# Shaping an antibody against an arginine-rich face of ribonuclease 3

Arginine is the signature residue of this site, recurring among the hydrophobic and small polar side chains of its helices and loops. The target was the RNase III domain of ribonuclease 3 from Nitratidesulfovibrio vulgaris, a member of an enzyme family that cleaves double-stranded RNA. The binder was an antibody Fv.

Target sequence: VDELQKTIGHRFGDMELLLTAMTHSSWANEQAVPVEHNERLEFLGDAVLELCVSEELFRRFPSAREGDLTRMRSRLVSKPSLEGVARELRLDMSLRLGKGEESQGGRERGSLLSDALEAMLGAVFLDAG

Starting design: VH: QVQLVQSGAEVKKPGASVKVSCKAFGYTFTDSIIHWVRQAPGQGLEWVGWILNLSNDINYAQKFQGRVTMTRDTSISTAYMELSRLRSDDTAVYYCAREDLPLPAMDIWGQGTMVTVSS VL: DIQMTQSPSSVSASVGDRVTIACRASESVEDYLNWYQQRPGKAPQLLIYAASKLDSGVPSRFSGSGSGTDFTLTINSLQPEDFATYYCQQGYSRGYTFGGGTKLEIK

Computed backbone of the complex, before any changes:
Amino acid sequence: VDELQKTIGHRFGDMELLLTAMTHSSWANEQAVPVEHNERLEFLGDAVLELCVSEELFRRFPSAREGDLTRMRSRLVSKPSLEGVARELRLDMSLRLGKGEESQGGRERGSLLSDALEAMLGAVFLDAG
Amino acid sequence: QVQLVQSGAEVKKPGASVKVSCKAFGYTFTDSIIHWVRQAPGQGLEWVGWILNLSNDINYAQKFQGRVTMTRDTSISTAYMELSRLRSDDTAVYYCAREDLPLPAMDIWGQGTMVTVSS
Amino acid sequence: DIQMTQSPSSVSASVGDRVTIACRASESVEDYLNWYQQRPGKAPQLLIYAASKLDSGVPSRFSGSGSGTDFTLTINSLQPEDFATYYCQQGYSRGYTFGGGTKLEIK
């Protein structure tokens, strides 16, 4: 957890946000008490990512047409692109998975990694704004 | 001064692999997509695929799925294309080309790399 | 895949002539249609982007028109350096495709 905060350059004031972002529903479903998983944070993080990327493209390419900006954004926030970033950040090492998901290779599954990245962005947004 | 410089010509036997490099100069490499396009002798241009240098997002033409691998090393502004299980009909000039964001066009082309596959 | 069909496959013309090359897409590509010139022994060069916009340094005798599925490259008053092969290319879909090319020959 400390290693991940150094890698992303953000220290959480509410560590439960980071833990929730790294918690897949398969792990949460195995717990004896209710534990929140990352799906709501993923929903928020998707919007945060779209906004941040849109703002960067707007500033960087002032002569680009709206259609060109939309096209660029769709490539940058694609699932393969997010998976690539998630692997560079080693989110696989911090992800909490249930026993079944783990045994089926879920820790290396691209879709779970891209979802965790979005959830982490949602968590960073809530913690820092 | 913007240019793409490719590795030299290659002669390969059927069944081998080839890896072609494309080094970018004079612009911010991560702001671009690198395309690979090939041209067999006397034939037209054939798109092989692209790589988004910032995020490593990749798209291959269906014809090359399973045989082509595109990579890049952002620390040295270099893109690579590797083609495996070579056949004689893979003999072609292989070009890299820059798509300069935000423009959806290949505005700068490398000099081309001749790959000859013969037994 | 969006298929791009060029016609004619070759054309013979004289210096000073006006030449028209057609490109048809199998489905709409809006104005995401580019034209490239390839001289013998050289890499292709971007000529026209967004269907009608000339790339920097391209002579005004070149023009492009069209949108959707039907596109035209026109060369007015051919010069000796214009004898080359011309390719259209769609940049609309995630995967790009080229037309088959049109070889422009002297005489």
């Amino acid at each position: 957890v400390d290693e991940l905060q150094k890698t992303i350059g953000h220290r959480f004031g509410d560590m439960e946000l980071l833990l929730t972002a790294m918690t897949h529903s398969s792990w949460a479903n195995e717990q004896a008490v209710p534990v929140e998983h990352n799906e709501r944070l993923e929903f928020l993080g998707d919007a945060v990512l779209e906004l941040c990327v849109s703002e960067e493209l707007f500033r960087r390419f002032p002569s680009a047409r709206e259609g060109d900006l939309t096209r660029m954004r769709s490539r940058l926030v694609s699932k393969p692109s997010l998976e690539g970033v998630a692997r560079e950040l080693r989110l696989d090492m911090s992800l909490r998975l249930g026993k079944g998901e783990e045994s089926q290779g879920g820790r290396e599954r691209g879709s779970l990694l891209s979802d965790a990245l979005e959830a982490m962005l949602g968590a960073v947004f809530l913690d820092a704004g | 001064q913007v240019q793409l410089v490719q590795s030299g010509a290659e002669v390969k036997k059927p069944g081998a692999s080839v890896k072609v490099s494309c080094k970018a100069f004079g612009y911010t490499f991560t702001d671009s997509i690198i395309h690979w396009v090939r041209q067999a002798p006397g034939q037209g241009l054939e798109w092989v695929g692209w790589i988004l240098n910032l995020s490593n997002d990749i798209n291959y033409a269906q014809k090359f799925q399973g045989r082509v691998t595109m990579t890049r090393d952002t620390s040295i502004s270099t893109a690579y294309m590797e083609l495996s299980r070579l056949r004689s009909d893979d003999t072609a000039v292989y070009y890299c080309a820059r798509e300069d964001l935000p423009l959806p066009a290949m505005d700068i082309w490398g000099q081309g790399t001749m790959v000859t596959v013969s037994s | 895949d969006i298929q791009m069909t060029q016609s004619p496959s070759s054309v013979s013309a004289s210096v000073g002539d006006r030449v028209t090359i057609a490109c048809r897409a199998s489905e709409s590509v809006e104005d995401y249609l580019n034209w490239y010139q390839q001289r013998p022994g050289k890499a292709p060069q971007l000529l026209i982007y967004a269907a009608s916009k000339l790339d920097s340094g391209v002579p005004s005798r070149f023009s492009g028109s069209g949108s959707g599925t039907d596109f035209t490259l026109t060369i007015n008053s051919l010069q000796p350096e214009d004898f080359a092969t011309y390719y259209c290319q769609q940049g609309y879909s995630r995967g790009y495709t080229f037309g088959g090319g049109t070889k422009l020959e002297i005489k």

Every structure and effect on binding here is a computed estimate, plausible perhaps, but never measured. Antibody residues carry the label VH or VL and are numbered sequentially along each chain, not by an antibody scheme. Each variant was compared with the parent sequence, meaning the best design up to that point.

## 1. VH D31E + VL Y92L

Against the target, the VH D31E + VL Y92L form was predicted to perform about as well as the starting design. That design had no reliable placement, so there were no earlier contacts to compare. In the variant, VH Glu31 formed a salt bridge with target Arg60, and VL Leu92 made a backbone hydrogen bond to target Arg71. These plausible contacts brought no clear advantage, and neither edit was kept.

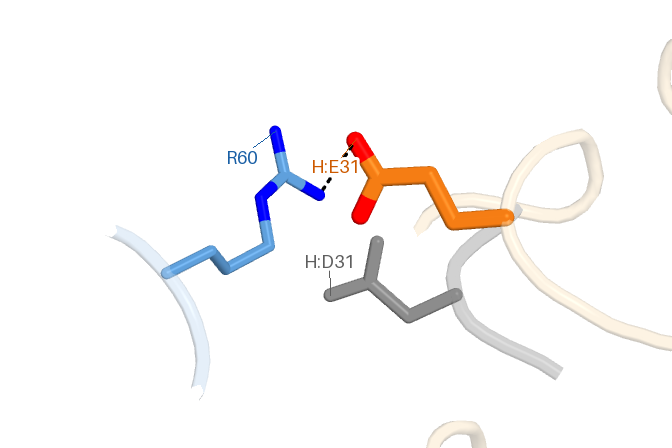
VH D31E is shown near target Arg60, with the old side chain gray, the new one orange and target residues blue. Each close-up shows one of several predicted models, with close polar atoms joined by dashes; some don't hold up in repeat predictions, and the text doesn't count them.

## 2. VH D57H + VL Y32D

The model said that VH D57H + VL Y32D weakened the interface. The pair removed a negative charge from CDR-H2 and replaced an aromatic ring in CDR-L1 with a carboxylate. Neither design could be placed with confidence, so contacts could not explain the decline. The starting design remained the parent sequence.

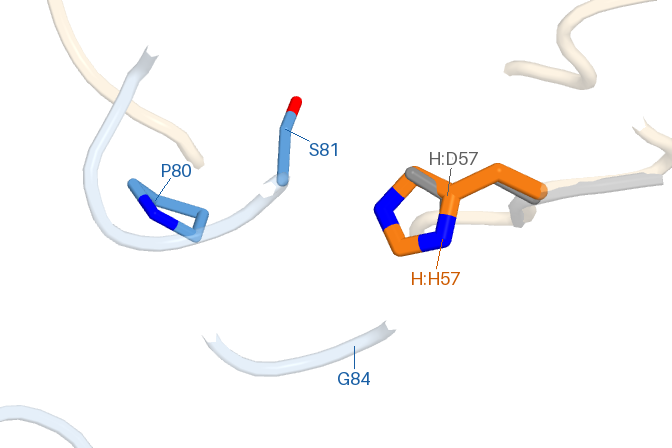
VH D57H is shown near target Pro80, Ser81 and Gly84, with the old binder laid onto the new pose.

## 3. VH L101W

Our model estimated that VH L101W boosted binding. Where the leucine form had lacked a dependable pose, VH Trp101 in CDR-H3 settled against target Phe61, Met72, Arg75 and Leu76. An indole offers a broad surface to both hydrophobic side chains and arginine, so it probably anchored the loop on this patch. The edit was carried forward.

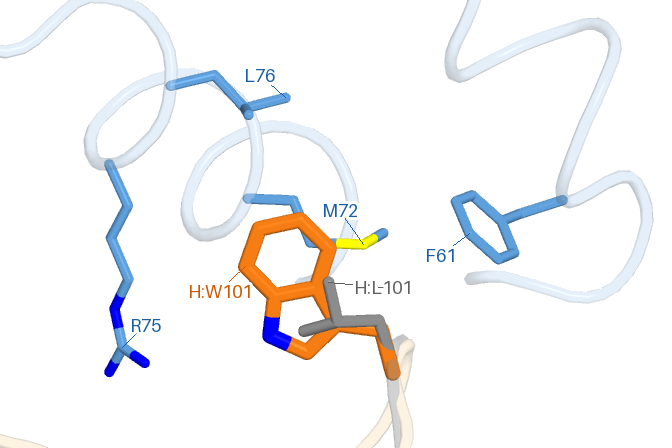
VH L101W is shown with target Phe61, Met72, Arg75 and Leu76.

## 4. VH L54F + VL Y32M

Taken as a pair, VH L54F + VL Y32M was expected to bind far less tightly than the parent sequence. VH Leu54 had only grazed target Leu76, whereas VL Tyr32 had hydrogen-bonded to target Asp68 and rested against target Arg71. The variant could no longer be positioned reliably. Losing the tyrosine's ring and hydroxyl was a plausible cause, although the bulkier phenylalanine might also have interfered. Both edits were dropped.

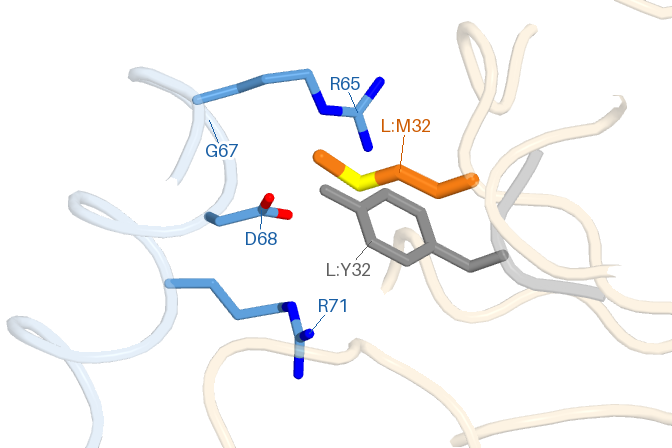
VL Y32M is shown with target Arg65, Gly67, Asp68 and Arg71.

## 5. VH D31T + VL Y92L

When VH D31T + VL Y92L was introduced, predicted binding held roughly steady. VH Asp31 had formed a salt bridge with target Arg60, which threonine merely brushed. At VL position 92, tyrosine and leucine alike made only glancing contact with target Arg71. The salt bridge therefore seemed dispensable, as ion pairs exposed to water often are. The parent sequence stayed unchanged.

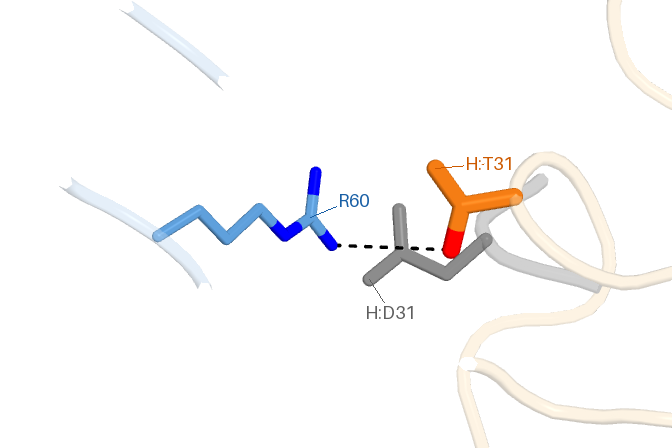
VH D31T is shown beside target Arg60.

## 6. VH S55T

Against the target, the VH S55T form performed better than the parent sequence in the prediction. Both serine and threonine at this CDR-H2 position lay against target Ser81 and hydrogen-bonded to it, so the contacts did not explain the gain. Threonine's extra methyl group may have improved the fit or restricted the hydroxyl to a useful orientation. The edit was kept.

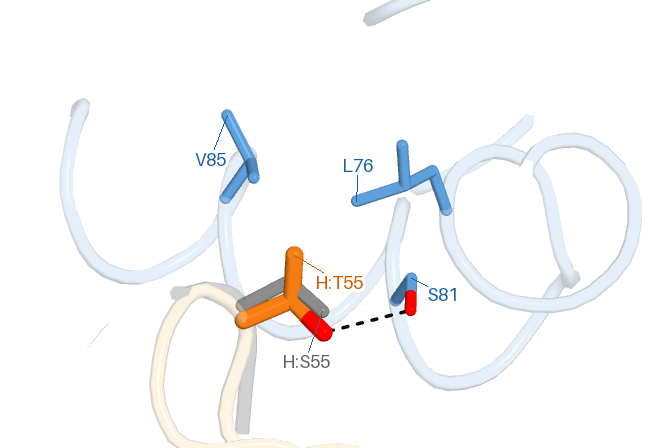
VH S55T is shown with target Leu76, Ser81 and Val85.

## 7. VH D57K

According to the model, VH D57K greatly weakened the interface. VH Asp57 had hydrogen-bonded to target Ser78 and sat against target Pro80 and Ser81. With lysine, no convincing binding mode emerged. A long, positive side chain may have been hard to fit there, or been repelled by the arginine-rich surface. The edit was rejected.

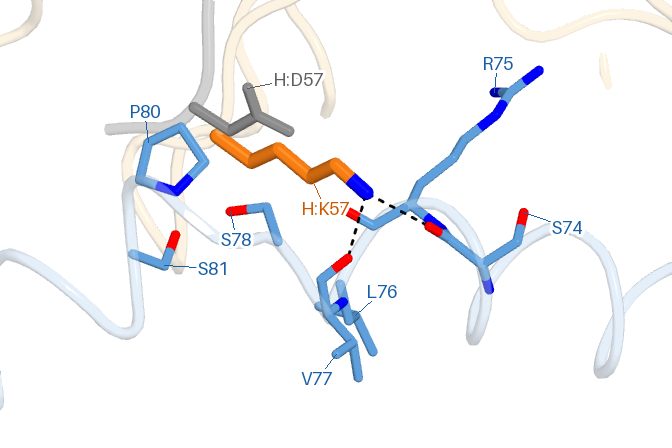
VH D57K is shown with target Ser74, Arg75, Leu76, Val77, Ser78, Pro80 and Ser81.

## 8. VH T55N

Our model estimated that VH T55N diminished binding. Asparagine preserved the hydrogen bond to target Ser81 but lost threonine's packing against it, and VH Asp57 also lost its contact with target Pro80. This suggested that the position rewarded a compact shape as well as a polar group. VH Thr55 was retained.

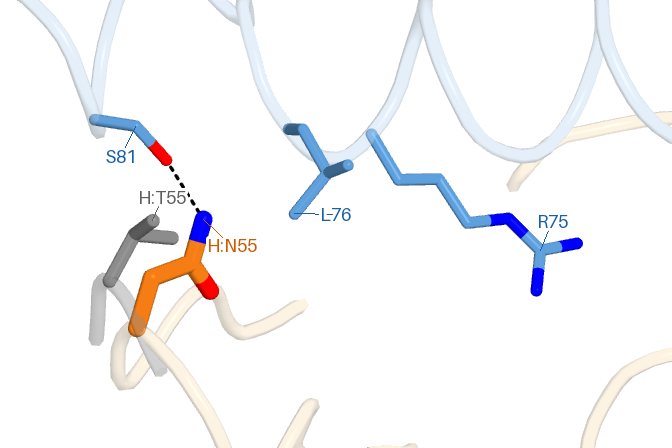
VH T55N is shown with target Arg75, Leu76 and Ser81.

## 9. VH I33D + VL G91S

The VH I33D + VL G91S variant, by the model's estimate, might well bind as tightly as the parent sequence. VH Ile33 had leaned on target Arg75, and aspartate replaced that contact with a salt bridge. VL Ser91 maintained glycine's backbone hydrogen bond to target Arg71, while VH Pro102 gained contact with target Met72. The new ion pair may only have repaid the lost packing and the cost of stripping water from a charge. Neither edit was adopted from this variant.

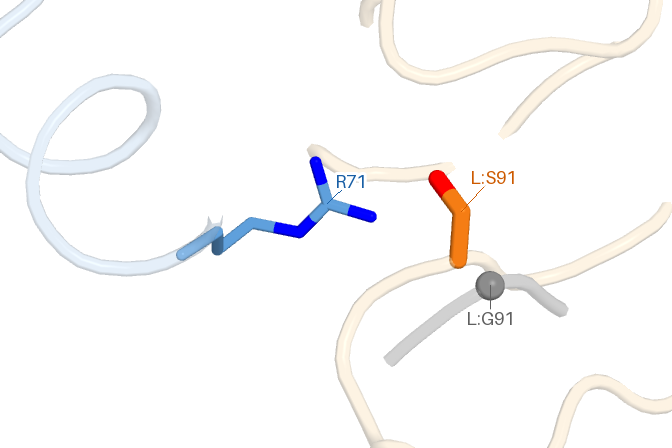
VL G91S is shown beside target Arg71.

## 10. VH P102F

Introducing VH P102F gave looser predicted binding. Proline had rested on target Phe61. Phenylalanine kept that contact and reached target Ser63, and VH Thr55 picked up target Val85. The added contacts did not account for the loss, though the large ring might have strained CDR-H3. The edit was discarded.

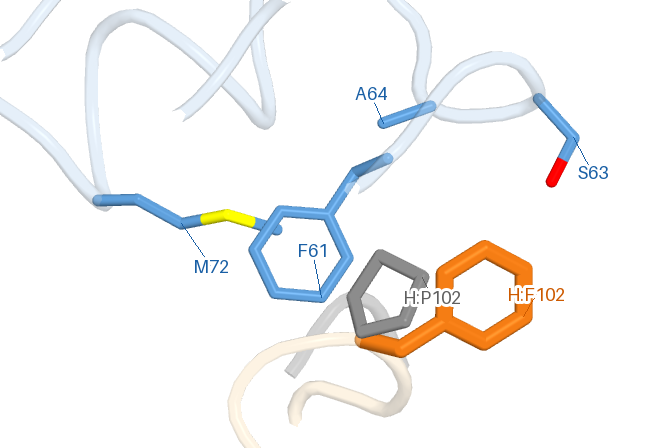
VH P102F is shown with target Phe61, Ser63, Ala64 and Met72.

## 11. VH E99Y + VL D31P

Against the target, the VH E99Y + VL D31P form was predicted to perform far worse than the parent sequence. VH Glu99 had formed a salt bridge with target Arg75, as had VL Asp31 with target Arg65. Without those carboxylates, the antibody's placement became uncertain. Lost charge pairing was a likely reason, and proline might also have distorted CDR-L1, but the edits could not be judged separately. Neither was kept.

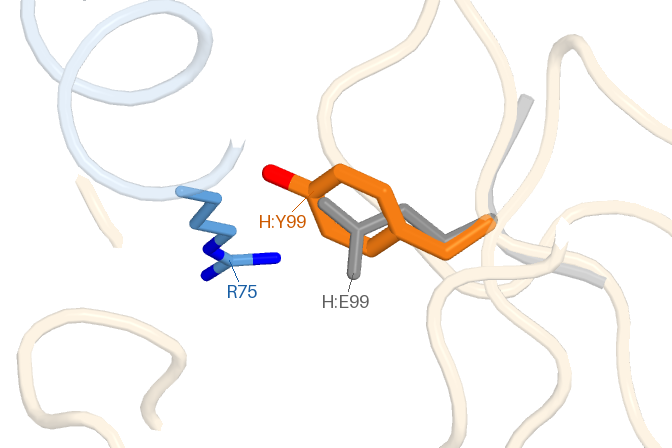
VH E99Y is shown near target Arg75, with the variant laid onto the earlier design's pose.

## 12. VH D31N

The model said that VH D31N left the interface about as strong as before. The salt bridge from VH Asp31 to target Arg60 became a hydrogen bond from the similarly shaped, neutral asparagine. Together with the glutamate and threonine variants, this implied that charge mattered little here. The parent sequence kept its aspartate.

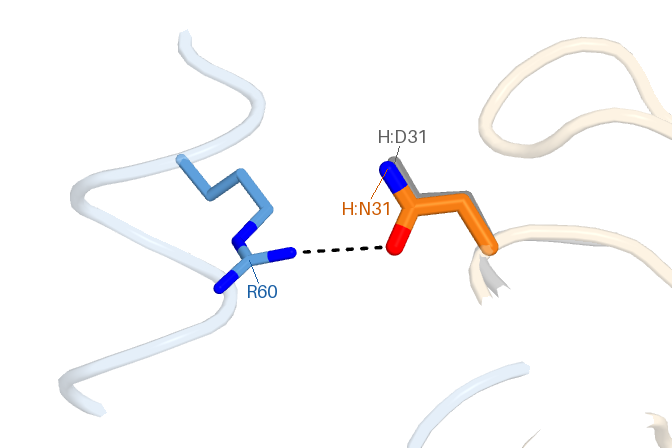
VH D31N is shown beside target Arg60.

## 13. VH L52Q

Our model estimated that VH L52Q reduced binding. Leucine had lain against target Arg75, whereas glutamine gave up that contact and only skimmed target Leu76. Arginine has a hydrocarbon stem as well as a charged tip, and a nonpolar neighbour probably suited it better at this spot. VH Leu52 stayed.

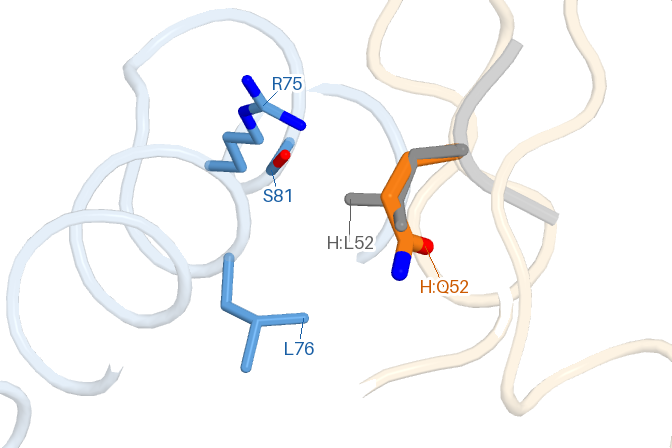
VH L52Q is shown with target Arg75, Leu76 and Ser81.

## 14. VH P102L + VL G91D

Taken together, VH P102L + VL G91D gave a variant expected to bind much less tightly than the parent sequence. VH Pro102 had contacted target Phe61, and VL Gly91 had made a backbone hydrogen bond to target Arg71. The edited antibody had no trustworthy pose. Aspartate might have crowded the space left by glycine, or leucine might have fitted CDR-H3 poorly. Both edits were set aside.

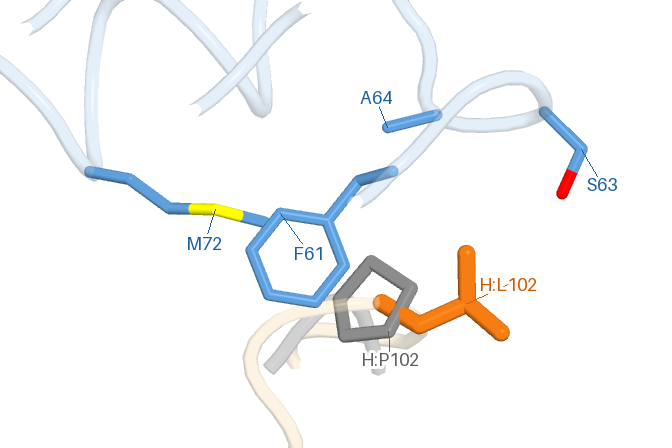
VH P102L is shown with target Phe61, Ser63, Ala64 and Met72.

## 15. VH P102I + VL G91S

With VH P102I + VL G91S introduced, the prediction showed tighter binding. Isoleucine kept proline's contact with target Phe61 and extended to target Ala64, Asp68 and Leu69, while VL Ser91 preserved the backbone hydrogen bond to target Arg71. Elsewhere, VH Trp101 reached target Leu57 and VH Thr55 reached target Val85.

The compact, beta-branched isoleucine may have filled this corner without straining the loop. However, neither edit was tested alone, so the credit belonged to the pair. Both were carried forward.

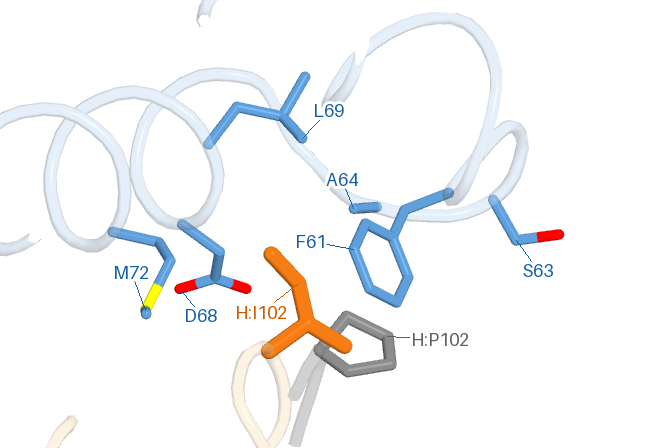
VH P102I is shown with target Phe61, Ser63, Ala64, Asp68, Leu69 and Met72.

## 16. VL D31L

Against the target, the VL D31L form was computed to perform worse than the parent sequence. The salt bridge from VL Asp31 to target Arg65 disappeared, and leucine found no lasting partner. VH Leu52 also lost its packing against target Arg75. Unlike the aspartate at VH position 31, this one appeared to contribute through its charge, and it was retained.

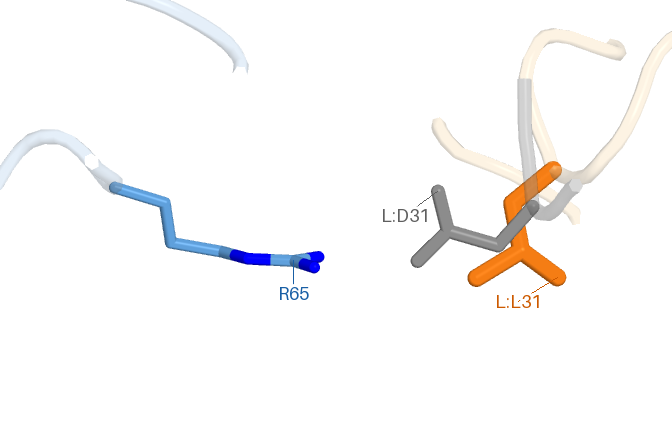
VL D31L is shown beside target Arg65.

## 17. VH D57A + VL G95D

The model indicated that VH D57A + VL G95D strengthened the interface. VH Ala57 gave up aspartate's hydrogen bond to target Ser78 but stayed against target Pro80 and Ser81. Neither glycine nor aspartate at VL position 95 touched the target consistently, so the contacts left the gain unexplained. Alanine may have been easier to bury, or the new aspartate may have shaped CDR-L3 or attracted the basic surface from a distance. Both edits were kept.

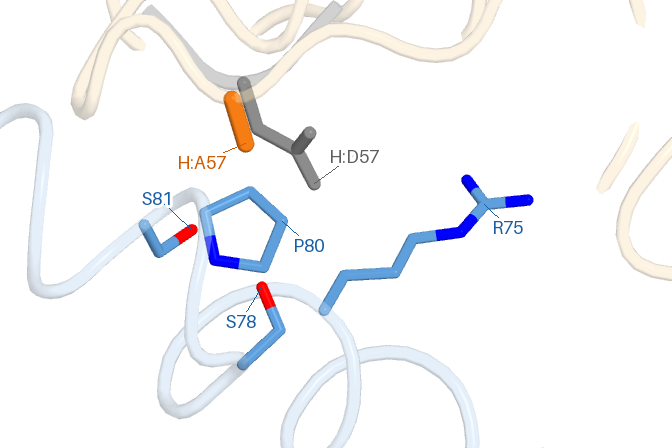
VH D57A is shown with target Arg75, Ser78, Pro80 and Ser81.

## The final design and what this target wants

Variant 17 was the best design overall, carrying VH S55T + D57A + L101W + P102I and VL G91S + G95D. It was predicted to bind far better than the starting design, although confidence in its modelled interface was only moderate.

Final design: VH: QVQLVQSGAEVKKPGASVKVSCKAFGYTFTDSIIHWVRQAPGQGLEWVGWILNLTNAINYAQKFQGRVTMTRDTSISTAYMELSRLRSDDTAVYYCAREDWILPAMDIWGQGTMVTVSS VL: DIQMTQSPSSVSASVGDRVTIACRASESVEDYLNWYQQRPGKAPQLLIYAASKLDSGVPSRFSGSGSGTDFTLTINSLQPEDFATYYCQQSYSRDYTFGGGTKLEIK

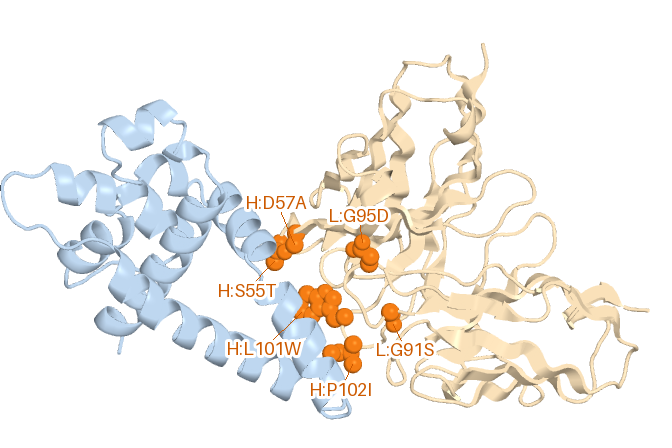
The final complex is shown with the target pale blue, the binder pale orange and the side chains that differ from the start as orange spheres.

The predictions favored a hydrophobic anchor in CDR-H3. The broad aromatic VH Trp101 ended up against target Leu57, Arg60, Phe61, Met72 and Leu76. Beside it, the branched VH Ile102, which arrived with VL Ser91, met target Phe61, Ala64 and Asp68. In CDR-H2, small side chains suited the surface around target Ser81: threonine at VH position 55 for both hydrogen bonding and packing, and alanine at VH position 57, at least alongside VL Asp95.

Around the target's arginines, the predictions favored a mixture of charge pairing, hydrogen bonding and packing. VH Glu99 paired with target Arg71 and Arg75, and VL Asp31 with target Arg65. VH Ile33 and VH Leu52 supplied nonpolar contact with target Arg75, while VL Tyr32 lay against target Arg71 and hydrogen-bonded to target Asp68. VL Tyr96 hydrogen-bonded to target Arg71 and Arg75, and framework VH Arg72 formed a salt bridge with target Glu88, though neither was tested by an edit. VH position 31 and VL position 92 tolerated the substitutions tried.

The predictions disfavored lysine at VH position 57, glutamine at VH position 52, asparagine at VH position 55, phenylalanine at VH position 102 and leucine in place of VL Asp31. On the less direct evidence of paired edits, they also argued for leaving VH Glu99 and VL Tyr32 in place and for keeping VL position 91 small and uncharged.